# The helical face of a *Lactococcus* iron chaperone and the nanobody built against it

## The target surface and the starting design

The target is an iron chaperone from *Lactococcus*; the sequence used may be one domain of it. The binder is a nanobody, a single antibody domain that reaches its target mostly through three loops, CDR1, CDR2 and CDR3. Both chains are numbered sequentially as shown.

Target sequence: MTAEDYYATLDSSQDPHVLALRKLIMENAQVEELIAWSMPTFKLKATGKNFLSIKATKKFVSLYIFQDKGGDSVQQEIIFDTFKDYAPSTGGGGQMITVRFDYKKNLPEQLLKDFIQFQVKAVTEK

The binder covers the sides of two target helices. One presents Q75, E77, I78, D81 and T82, with K84 in the loop just after it; the other presents D114 and F118. K126 lies at the chain's end. The surface is mixed: I78 and F118 are greasy, while E77, D81 and D114 carry negative charge.

Starting binder sequence: EVQLVESGGGVVQPGGSLRLSCVASRIFSRKYFNAWYRQTPGNQRDWLATIWNPDVKLYADSVKGRFTVSRDNAKNTVYLQMNSLRPEDTALYYCRDSGTKYWGQGTLVTVSS

Predicted structure:
């Protein structure tokens, strides 16, 4: 399965949000797109590590935000605060934060653009 | 341990402006995030803005276009410029630095006619 095969499975209720989210990621970060865990996964070219993944469900699209080494506790709080209205949760022992965007609500495109740029700097500067 | 002191609060008319300051004992320009929050009685603190590196700033929708976060590393100070203030902006305002888990006492902003 290629990433294009995945996006070809989307229906008209999913397309606007999922494709907009993909575009925001590709435009605001230097990434390689691949399929991992049966979903589009973006590796950041500067680190060679997983940076973001997206998963289309019937009612919302999920953005998975990868953390290094169980994450920075303050960075996790900032992400939770930034996306508090988008059902944030943790997974993978704190290595991953999920945020969710309901197809019936506007995608917060400016917030996402700003966050992706912020996250690139947060994970590449040491 | 990083210590944070908020200041610049006061009483202001609707439509007015205030600039809040947050002085830290140490700010490291590359590794540290600074954020502003506010709190009304009986409620959780609301995130308002984050600055990481002078070029990257994030804002909550409720304040975008009215509030501006900035940082002066030479003075170890983070600012929140608040314009077009409304009565619902009345709150105790806190800053946060990634180098500390503790909250300061905050600075009170009252917006009333």
């Amino acid at each position: 399965m290629t990433a294009e095969d995945y996006y070809a499975t989307l229906d008209s209720s999913q397309d606007p949000h999922v494709l907009a989210l993909r575009k925001l990621i590709m435009e605001n970060a230097q990434v390689e797109e691949l399929i991992a865990w049966s979903m589009p996964t973006f590796k950041l070219k500067a680190t060679g590590k997983n940076f973001l993944s997206i998963k289309a469900t019937k009612k919302f699209v999920s953005l998975y935000i990868f953390q290094d080494k169980g994450g920075d506790s303050v960075q996790q709080e900032i992400i939770f605060d930034t996306f508090k209205d988008y059902a944030p949760s943790t997974g993978g022992g704190g290595q991953m934060i999920t945020v969710r965007f309901d197809y019936k609500k506007n995608l917060p495109e400016q917030l996402l653009k700003d966050f992706i740029q912020f996250q690139v700097k947060a994970v590449t500067e040491k | 341990e990083v210590q944070l002191v908020e200041s610049g609060g006061g009483v202001v008319q609707p439509g007015g402006s205030l600039r809040l300051s947050c002085v830290a004992s140490r700010i490291f320009s590359r590794k540290y995030f600074n954020a502003w929050y506010r709190q009304t009685p009986g409620n959780q603190r609301d995130w308002l803005a984050t600055i990481w590196n002078p070029d990257v700033k994030l804002y909550a929708d409720s304040v975008k276009g009215r509030f501006t976060v900035s940082r002066d590393n030479a003075k170890n100070t983070v600012y929140l410029q608040m314009n077009s203030l409304r009565p619902e902006d009345t709150a105790l305002y806190y800053c946060r630095d990634s180098g500390t888990k503790y909250w300061g006492q905050g600075t009170l902003v009252t917006v009333s006619s």

In the starting design, F33 of CDR1 rests on Q75, I78 and F118, and K31 lies against K126. From CDR2, T50 meets I78, W52 and V56 meet F118, and L58 meets D114 and F118. R96 of CDR3 forms a salt bridge with E77. Framework residues add salt bridges from D46 to K84 and from K64 to D114, a hydrogen bond from Y37 to D81, and contacts from W47 to D81 and T82. All of these structures, and every effect on binding reported below, are computed predictions; nothing here has been measured.

## CDR2 and CDR3 across the two helices

The first variant carries three CDR2 substitutions, T50A/V56T/L58F. Basically, the prediction is that T50A/V56T/L58F pushes binding downward, so the working design stays as it is. The binder's T50 had touched I78, V56 had touched F118, and L58 had touched D114 and F118; the model places none of the three replacements with confidence. Threonine is more polar than valine and may suit F118 less well, but the variant cannot say which substitution costs most.

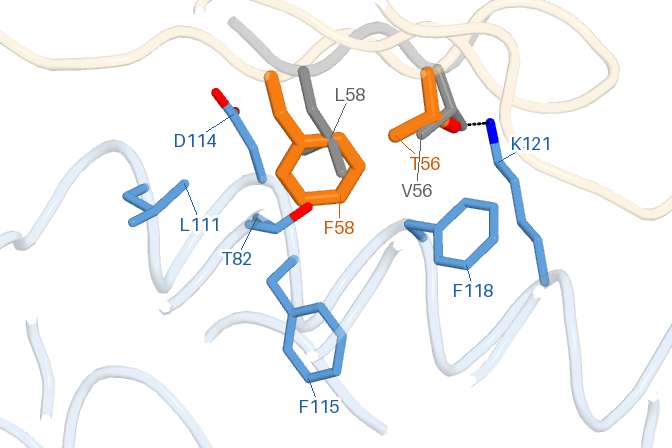
Close-up of L58F and V56T, with the old side chains in gray, the new ones in orange and target residues T82, L111, D114, F115, F118 and K121 in blue. Only one of the repeated predictions is pictured each time, with dashes for its possible hydrogen bonds; the text goes by what most predictions agree on, which may be fewer bonds.

The next variant alters the tip of CDR3. G99S has no predicted effect on binding, and the working design is kept. Neither glycine nor serine at position 99 holds a steady contact with the target, which probably explains the indifference. Elsewhere, the binder's L58 picks up a contact with F115.

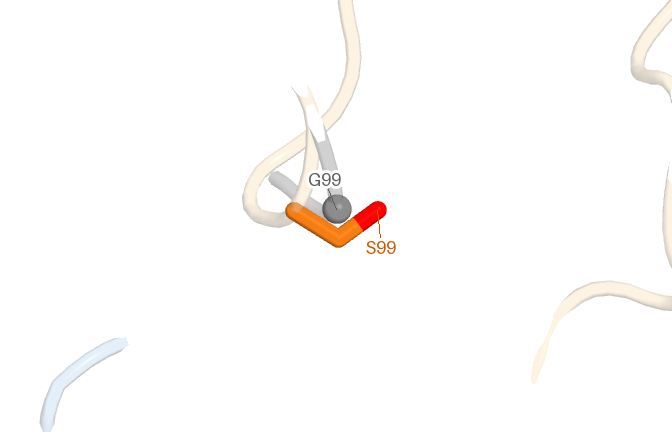
Close-up of G99S, with the earlier binder laid onto the new pose; no target residue is close enough to be drawn.

Change: R96I, at the start of CDR3. Predicted effect on the binder's hold on the target: looser. The working design is retained. R96 had formed a salt bridge with the target's E77, whereas I96 has no reliably modelled position. Isoleucine carries no charge, so the likely loss is a partner for the acidic E77.

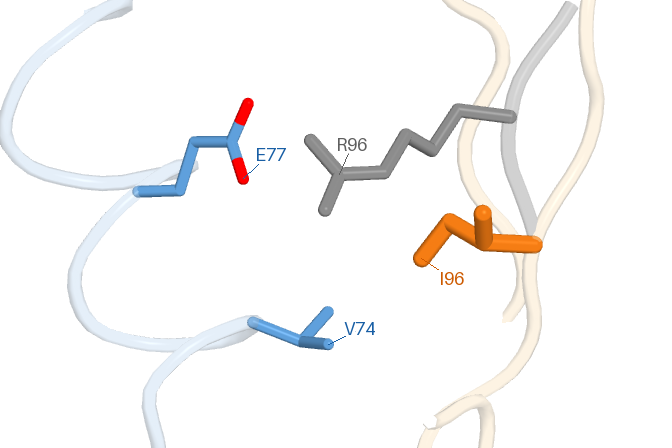
Close-up of R96I, with target residues V74 and E77.

Returning to CDR2, predicted binding affinity following T50M turns out lower, and the working design stands. T50 had rested on I78; the position of M50 is uncertain. Methionine is greasy enough for I78 in principle, so its greater length may be the difficulty, though the contacts do not settle the matter.

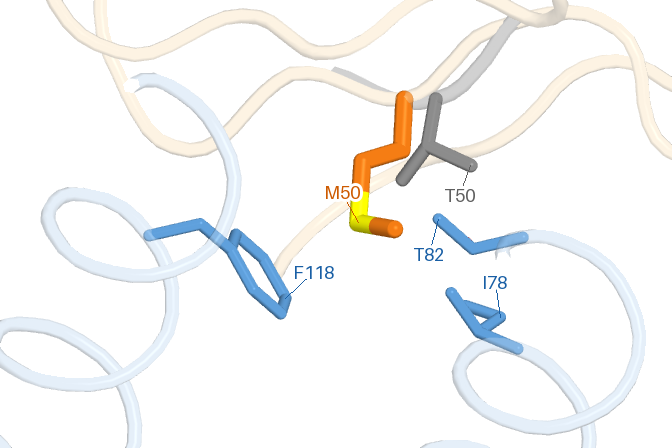
Close-up of T50M, with target residues I78, T82 and F118.

Farther along the same loop, V56K likely disfavors complex formation, according to the model, and is not carried forward. V56 had lain against F118, a contact that cannot be confirmed for K56. A plausible reason is polarity: the substitution brings a charged group to a place where a small greasy side chain had met an aromatic ring.

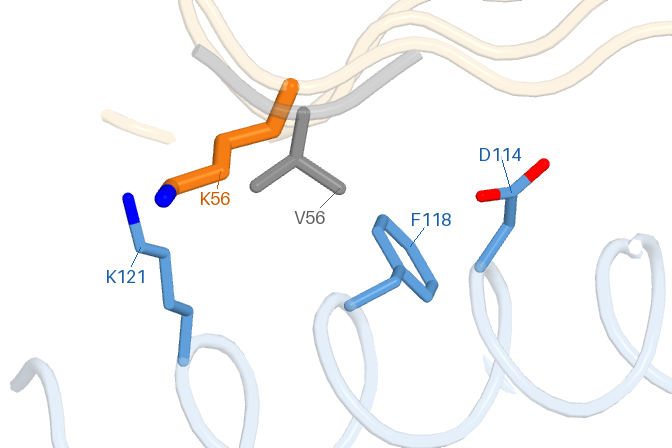
Close-up of V56K, with the variant laid onto the earlier design's pose and target residues D114, F118 and K121.

S98D lies in CDR3, two residues beyond R96. Basically, S98D is predicted to push binding downward, leaving the working design in place. S98 had only grazed V74, and D98 is not confidently placed. Little contact was there to lose, so the new negative charge may itself be the problem on a surface that already holds E77 and D81.

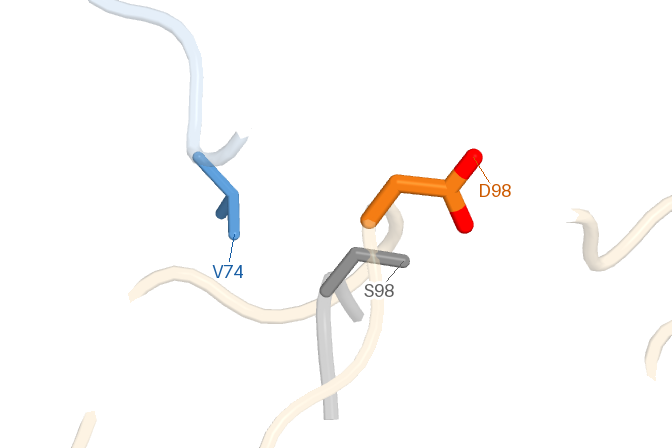
Close-up of S98D, with target residue V74.

## CDR1 and its neighbors, from K126 to I78

At the outer end of CDR1, K31F has no predicted effect on binding, and the working design continues unchanged. Both K31 and F31 lie against the target's K126. Phenylalanine gives up a positive charge, but that charge had faced another positive residue, so its loss may matter little.

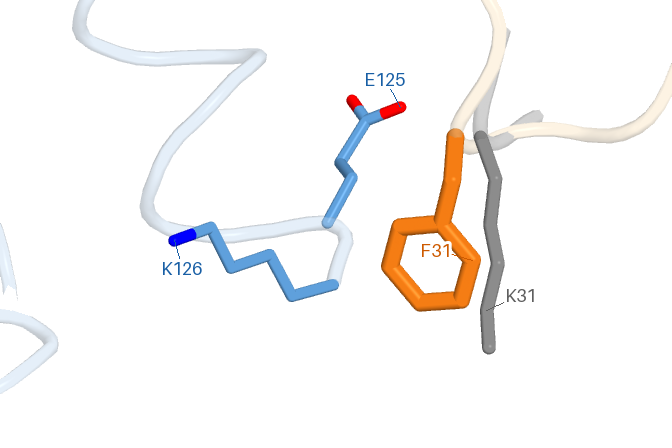
Close-up of K31F, with target residues E125 and K126.

Change: W52E, in CDR2. Predicted effect on the binder's hold on the target: looser. The substitution is set aside. W52 had covered F118 with a broad aromatic ring, while E52 has no dependable position. An acidic side chain is a poor match for greasy F118, which probably accounts for the loss.

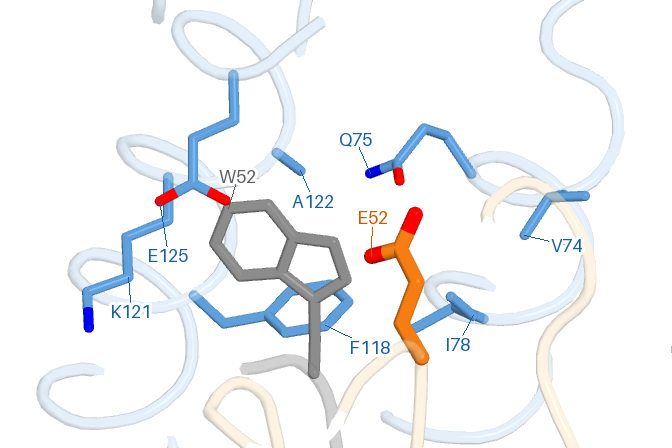
Close-up of W52E, with target residues V74, Q75, I78, F118, K121, A122 and E125.

The following variant, F33Y/D55Q/R96G, touches all three loops. Predicted binding affinity following F33Y/D55Q/R96G turns out lower, and the working design remains. F33 had contacted Q75, I78 and F118, R96 had bridged to E77, and D55 had held no steady contact; all three replacements are modelled without confidence. Glycine cannot supply the charge that met E77, which agrees with the result for R96I alone, but the shares of the three substitutions remain unresolved.

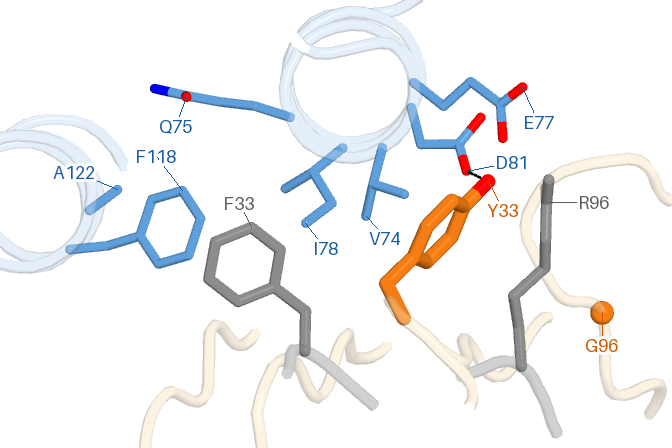
Close-up of F33Y and R96G, with target residues V74, Q75, E77, I78, D81, F118 and A122.

## The F118 ridge and the E77 side

The next variant pairs a CDR2 substitution with one in CDR3. V56L/S98R likely favors complex formation, in the model's estimate, and becomes the new working design. L56 keeps the contact with F118 and extends it to K121 and A122. R98 forms a hydrogen bond to S73, a salt bridge with E77 and a contact with V74, where S98 had merely grazed V74. The pose also shifts: L58 now reaches T82 and F115, and the backbone of R45 forms a hydrogen bond to K84. A larger greasy side chain by F118 and a positive charge by E77 both make chemical sense, but their contributions cannot be separated.

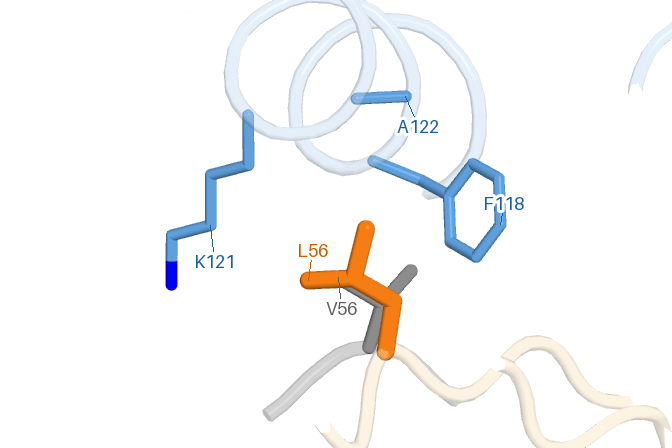
Close-up of V56L, with the earlier binder laid onto the new pose and target residues F118, K121 and A122.

F33M/T50K/L58G is built on that design. Basically, F33M/T50K/L58G is predicted to push binding sharply downward, and the working design is kept. In the shifted pose, F33 had met V74, E77 and I78, T50 had met I78, and L58 had met T82, D114, F115 and F118. None of the new residues is placed with confidence. Glycine has no side chain with which to replace leucine's broad contact, a likely part of the loss, though not one this variant isolates.

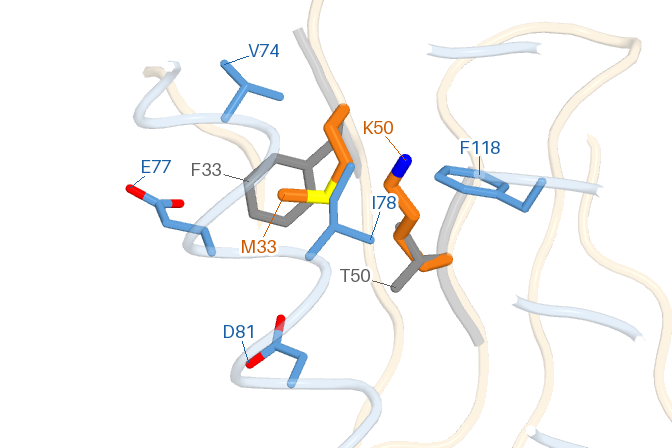
Close-up of F33M and T50K, with the variant laid onto the earlier design's pose and target residues V74, E77, I78, D81 and F118.

A35D, at the end of CDR1, weakens predicted binding by a large margin and is not adopted. A35 had only skimmed D81, and D35 cannot be positioned reliably. Placing a negative charge close to the target's own aspartate probably causes repulsion.

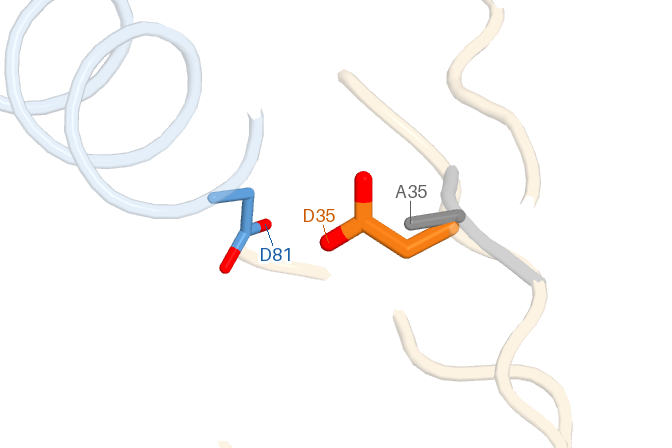
Close-up of A35D, with target residue D81.

Change: K57W/R96I, spanning CDR2 and CDR3. Predicted effect on the binder's hold on the target: looser. The working design stands. Position 57 grazes F118 before and after. R96, which in this design had only brushed E77, gives way to an isoleucine with no steady contact. The pose shifts again: K101 gains a salt bridge with E77, while F33 loses E77, W52 loses V74 and the backbone of R45 loses its hydrogen bond to K84. These scattered losses may explain the result, but not which substitution brings them about.

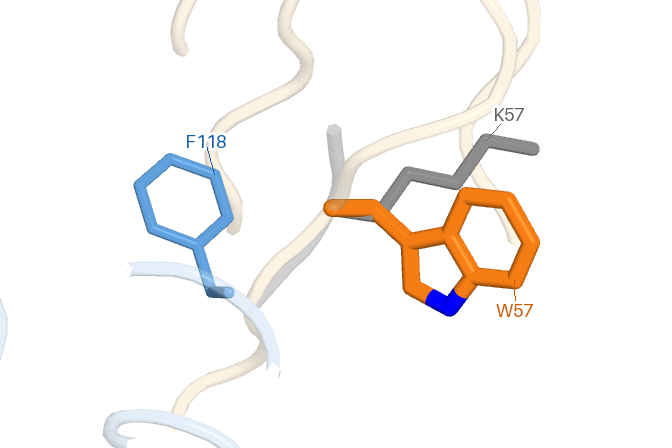
Close-up of K57W, with target residue F118.

## CDR1 over I78 and CDR3 at D81

Predicted binding affinity following Y32S/F33I/P54E turns out higher, and the variant becomes the working design. Positions 32 and 54 hold no steady contact before or after. I33 touches only I78, where F33 had also reached V74 and E77. Elsewhere, R96 now contacts E77, and R98 contacts I78 and forms a salt bridge with D81. In exchange, T50 loses I78, W52 loses V74 and the R45 backbone again loses K84. The new charge pairing at D81 may help, but the gain belongs to the three substitutions together.

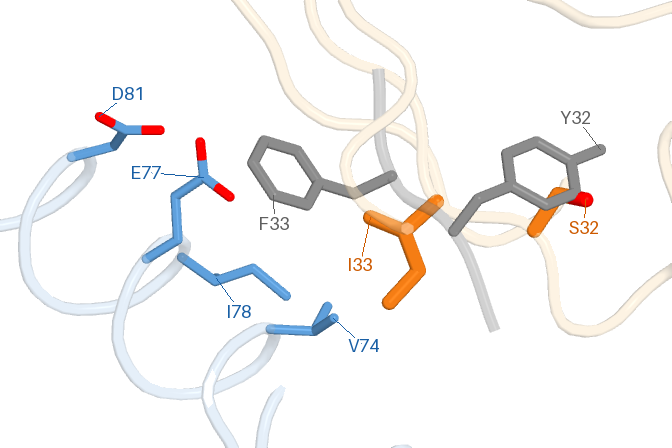
Close-up of F33I and Y32S, with target residues V74, E77, I78 and D81.

At the same CDR1 position, I33P likely disfavors complex formation, and strongly so in the model; the working design is retained. P33 still touches I78 and adds V74, and T50 regains I78, while R96 loses E77. That single lost contact hardly accounts for so large a drop, and the contacts offer no fuller explanation.

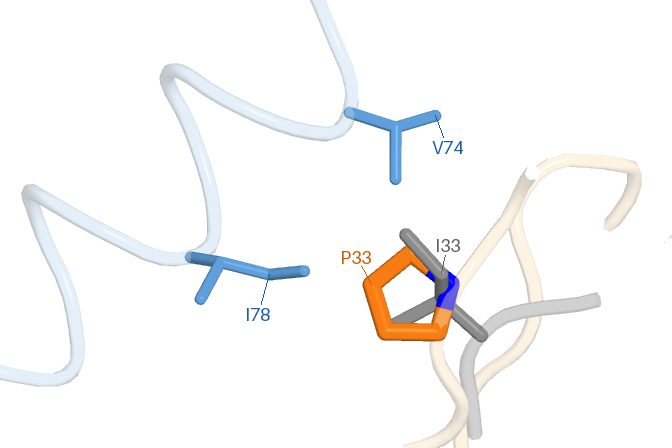
Close-up of I33P, with target residues V74 and I78.

In CDR3, R98Y is considered next. Basically, R98Y is predicted to push binding strongly upward, and it enters the working design. R98 had contacted E77 and I78 and formed a salt bridge with D81. Y98 keeps the first two, adds V74 and replaces the salt bridge with a hydrogen bond to D81. W47 gains K84, and R96 loses E77. Tyrosine probably suits this spot because it joins an aromatic ring for V74 and I78 to a polar group for D81.

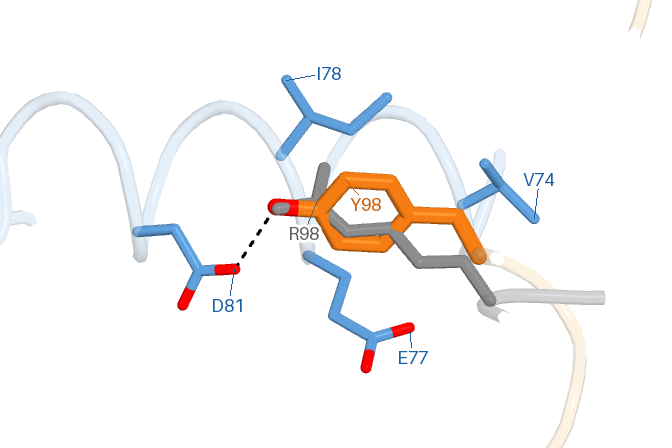
Close-up of R98Y, with target residues V74, E77, I78 and D81.

## CDR2 along the second helix

L58F, tested here on its own, weakens predicted binding by a large margin, and the working design is unchanged. F58 keeps all of L58's contacts, with T82, D114, F115 and F118, and adds L111; T50 loses F118. More contact thus accompanies a poorer prediction. The bulkier ring may fit badly, but the contacts alone do not show it.

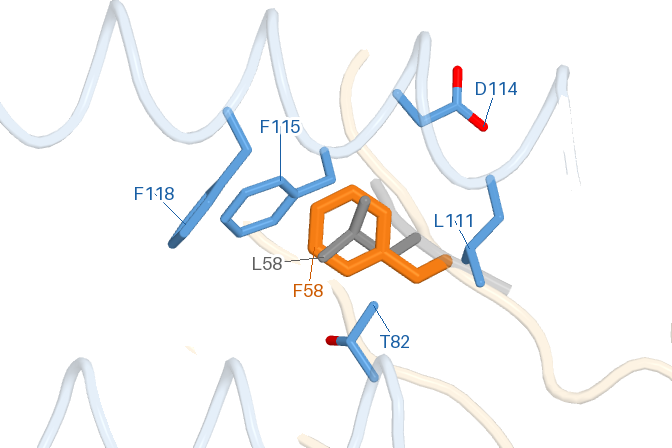
Close-up of L58F, with target residues T82, L111, D114, F115 and F118.

Change: Y59F, the neighboring residue. Predicted effect on the binder's hold on the target: neither tighter nor looser. The working design is kept. Both side chains only graze L111, so the hydroxyl that phenylalanine lacks was probably doing little at the interface.

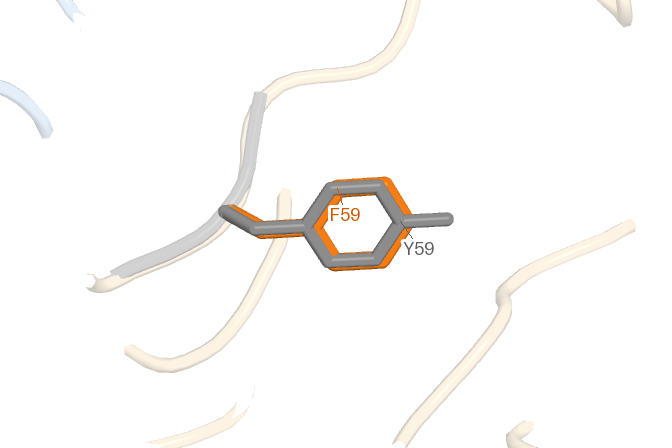
Close-up of Y59F; no target residue is close enough to be drawn.

Predicted binding affinity following W52M turns out higher, and M52 joins the working design. W52 had touched F118, K121 and A122, and M52 touches the same three, so the contacts do not explain the gain. Methionine is smaller yet still greasy, and may simply fit this patch better.

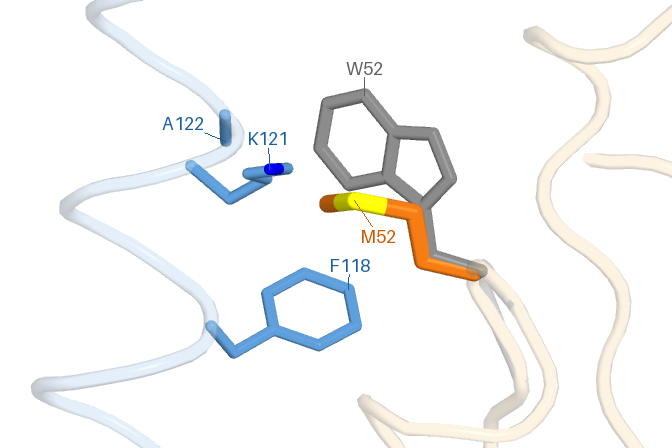
Close-up of W52M, with target residues F118, K121 and A122.

## The complete interface

The W52M variant is the best design overall, with predicted binding far stronger than that of the starting design. It differs from the start by Y32S, F33I, W52M, P54E, V56L and S98Y.

Final binder sequence: EVQLVESGGGVVQPGGSLRLSCVASRIFSRKSINAWYRQTPGNQRDWLATIMNEDLKLYADSVKGRFTVSRDNAKNTVYLQMNSLRPEDTALYYCRDYGTKYWGQGTLVTVSS

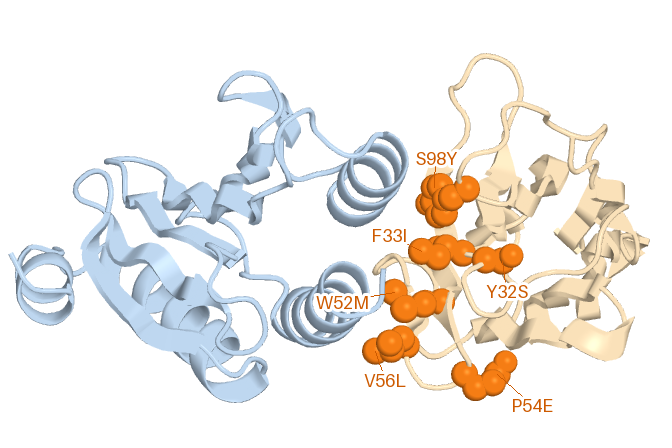
The whole final complex, with the target in pale blue, the binder in pale orange and the side chains that differ from the start as orange spheres.

## What this target wants from a binder

The predictions favor a greasy CDR2 surface against F118, K121 and A122. Position 52 should be uncharged and greasy: methionine is favored over tryptophan, and glutamate is disfavored. Leucine at 56 reaches farther than valine, though its benefit was seen only alongside S98R, and lysine is disfavored there. Position 58 is best left as leucine, since phenylalanine alone costs a great deal despite touching more. At 50, threonine is the safe choice: methionine alone is disfavored, and alanine and lysine appear only in losing combinations.

Facing the first helix, position 98 is the most rewarding. Tyrosine, which meets V74, E77 and I78 and bonds to D81, is favored over arginine, and aspartate is disfavored. R96 should stay as a positive partner for E77. Isoleucine at 33 sits over I78 in the best design, but it arrived with two other substitutions; proline there is strongly disfavored.

New negative charge near E77 and D81 is the clearest thing to avoid, as A35D and S98D suggest. Framework residues Y37, D46, W47 and K64 hold D81, K84, T82 and D114 in the final model; none was varied, so keeping them is prudent rather than proven. Positions 31, 59 and 99 tolerate the single substitutions tried, and leave room for changes made for other reasons.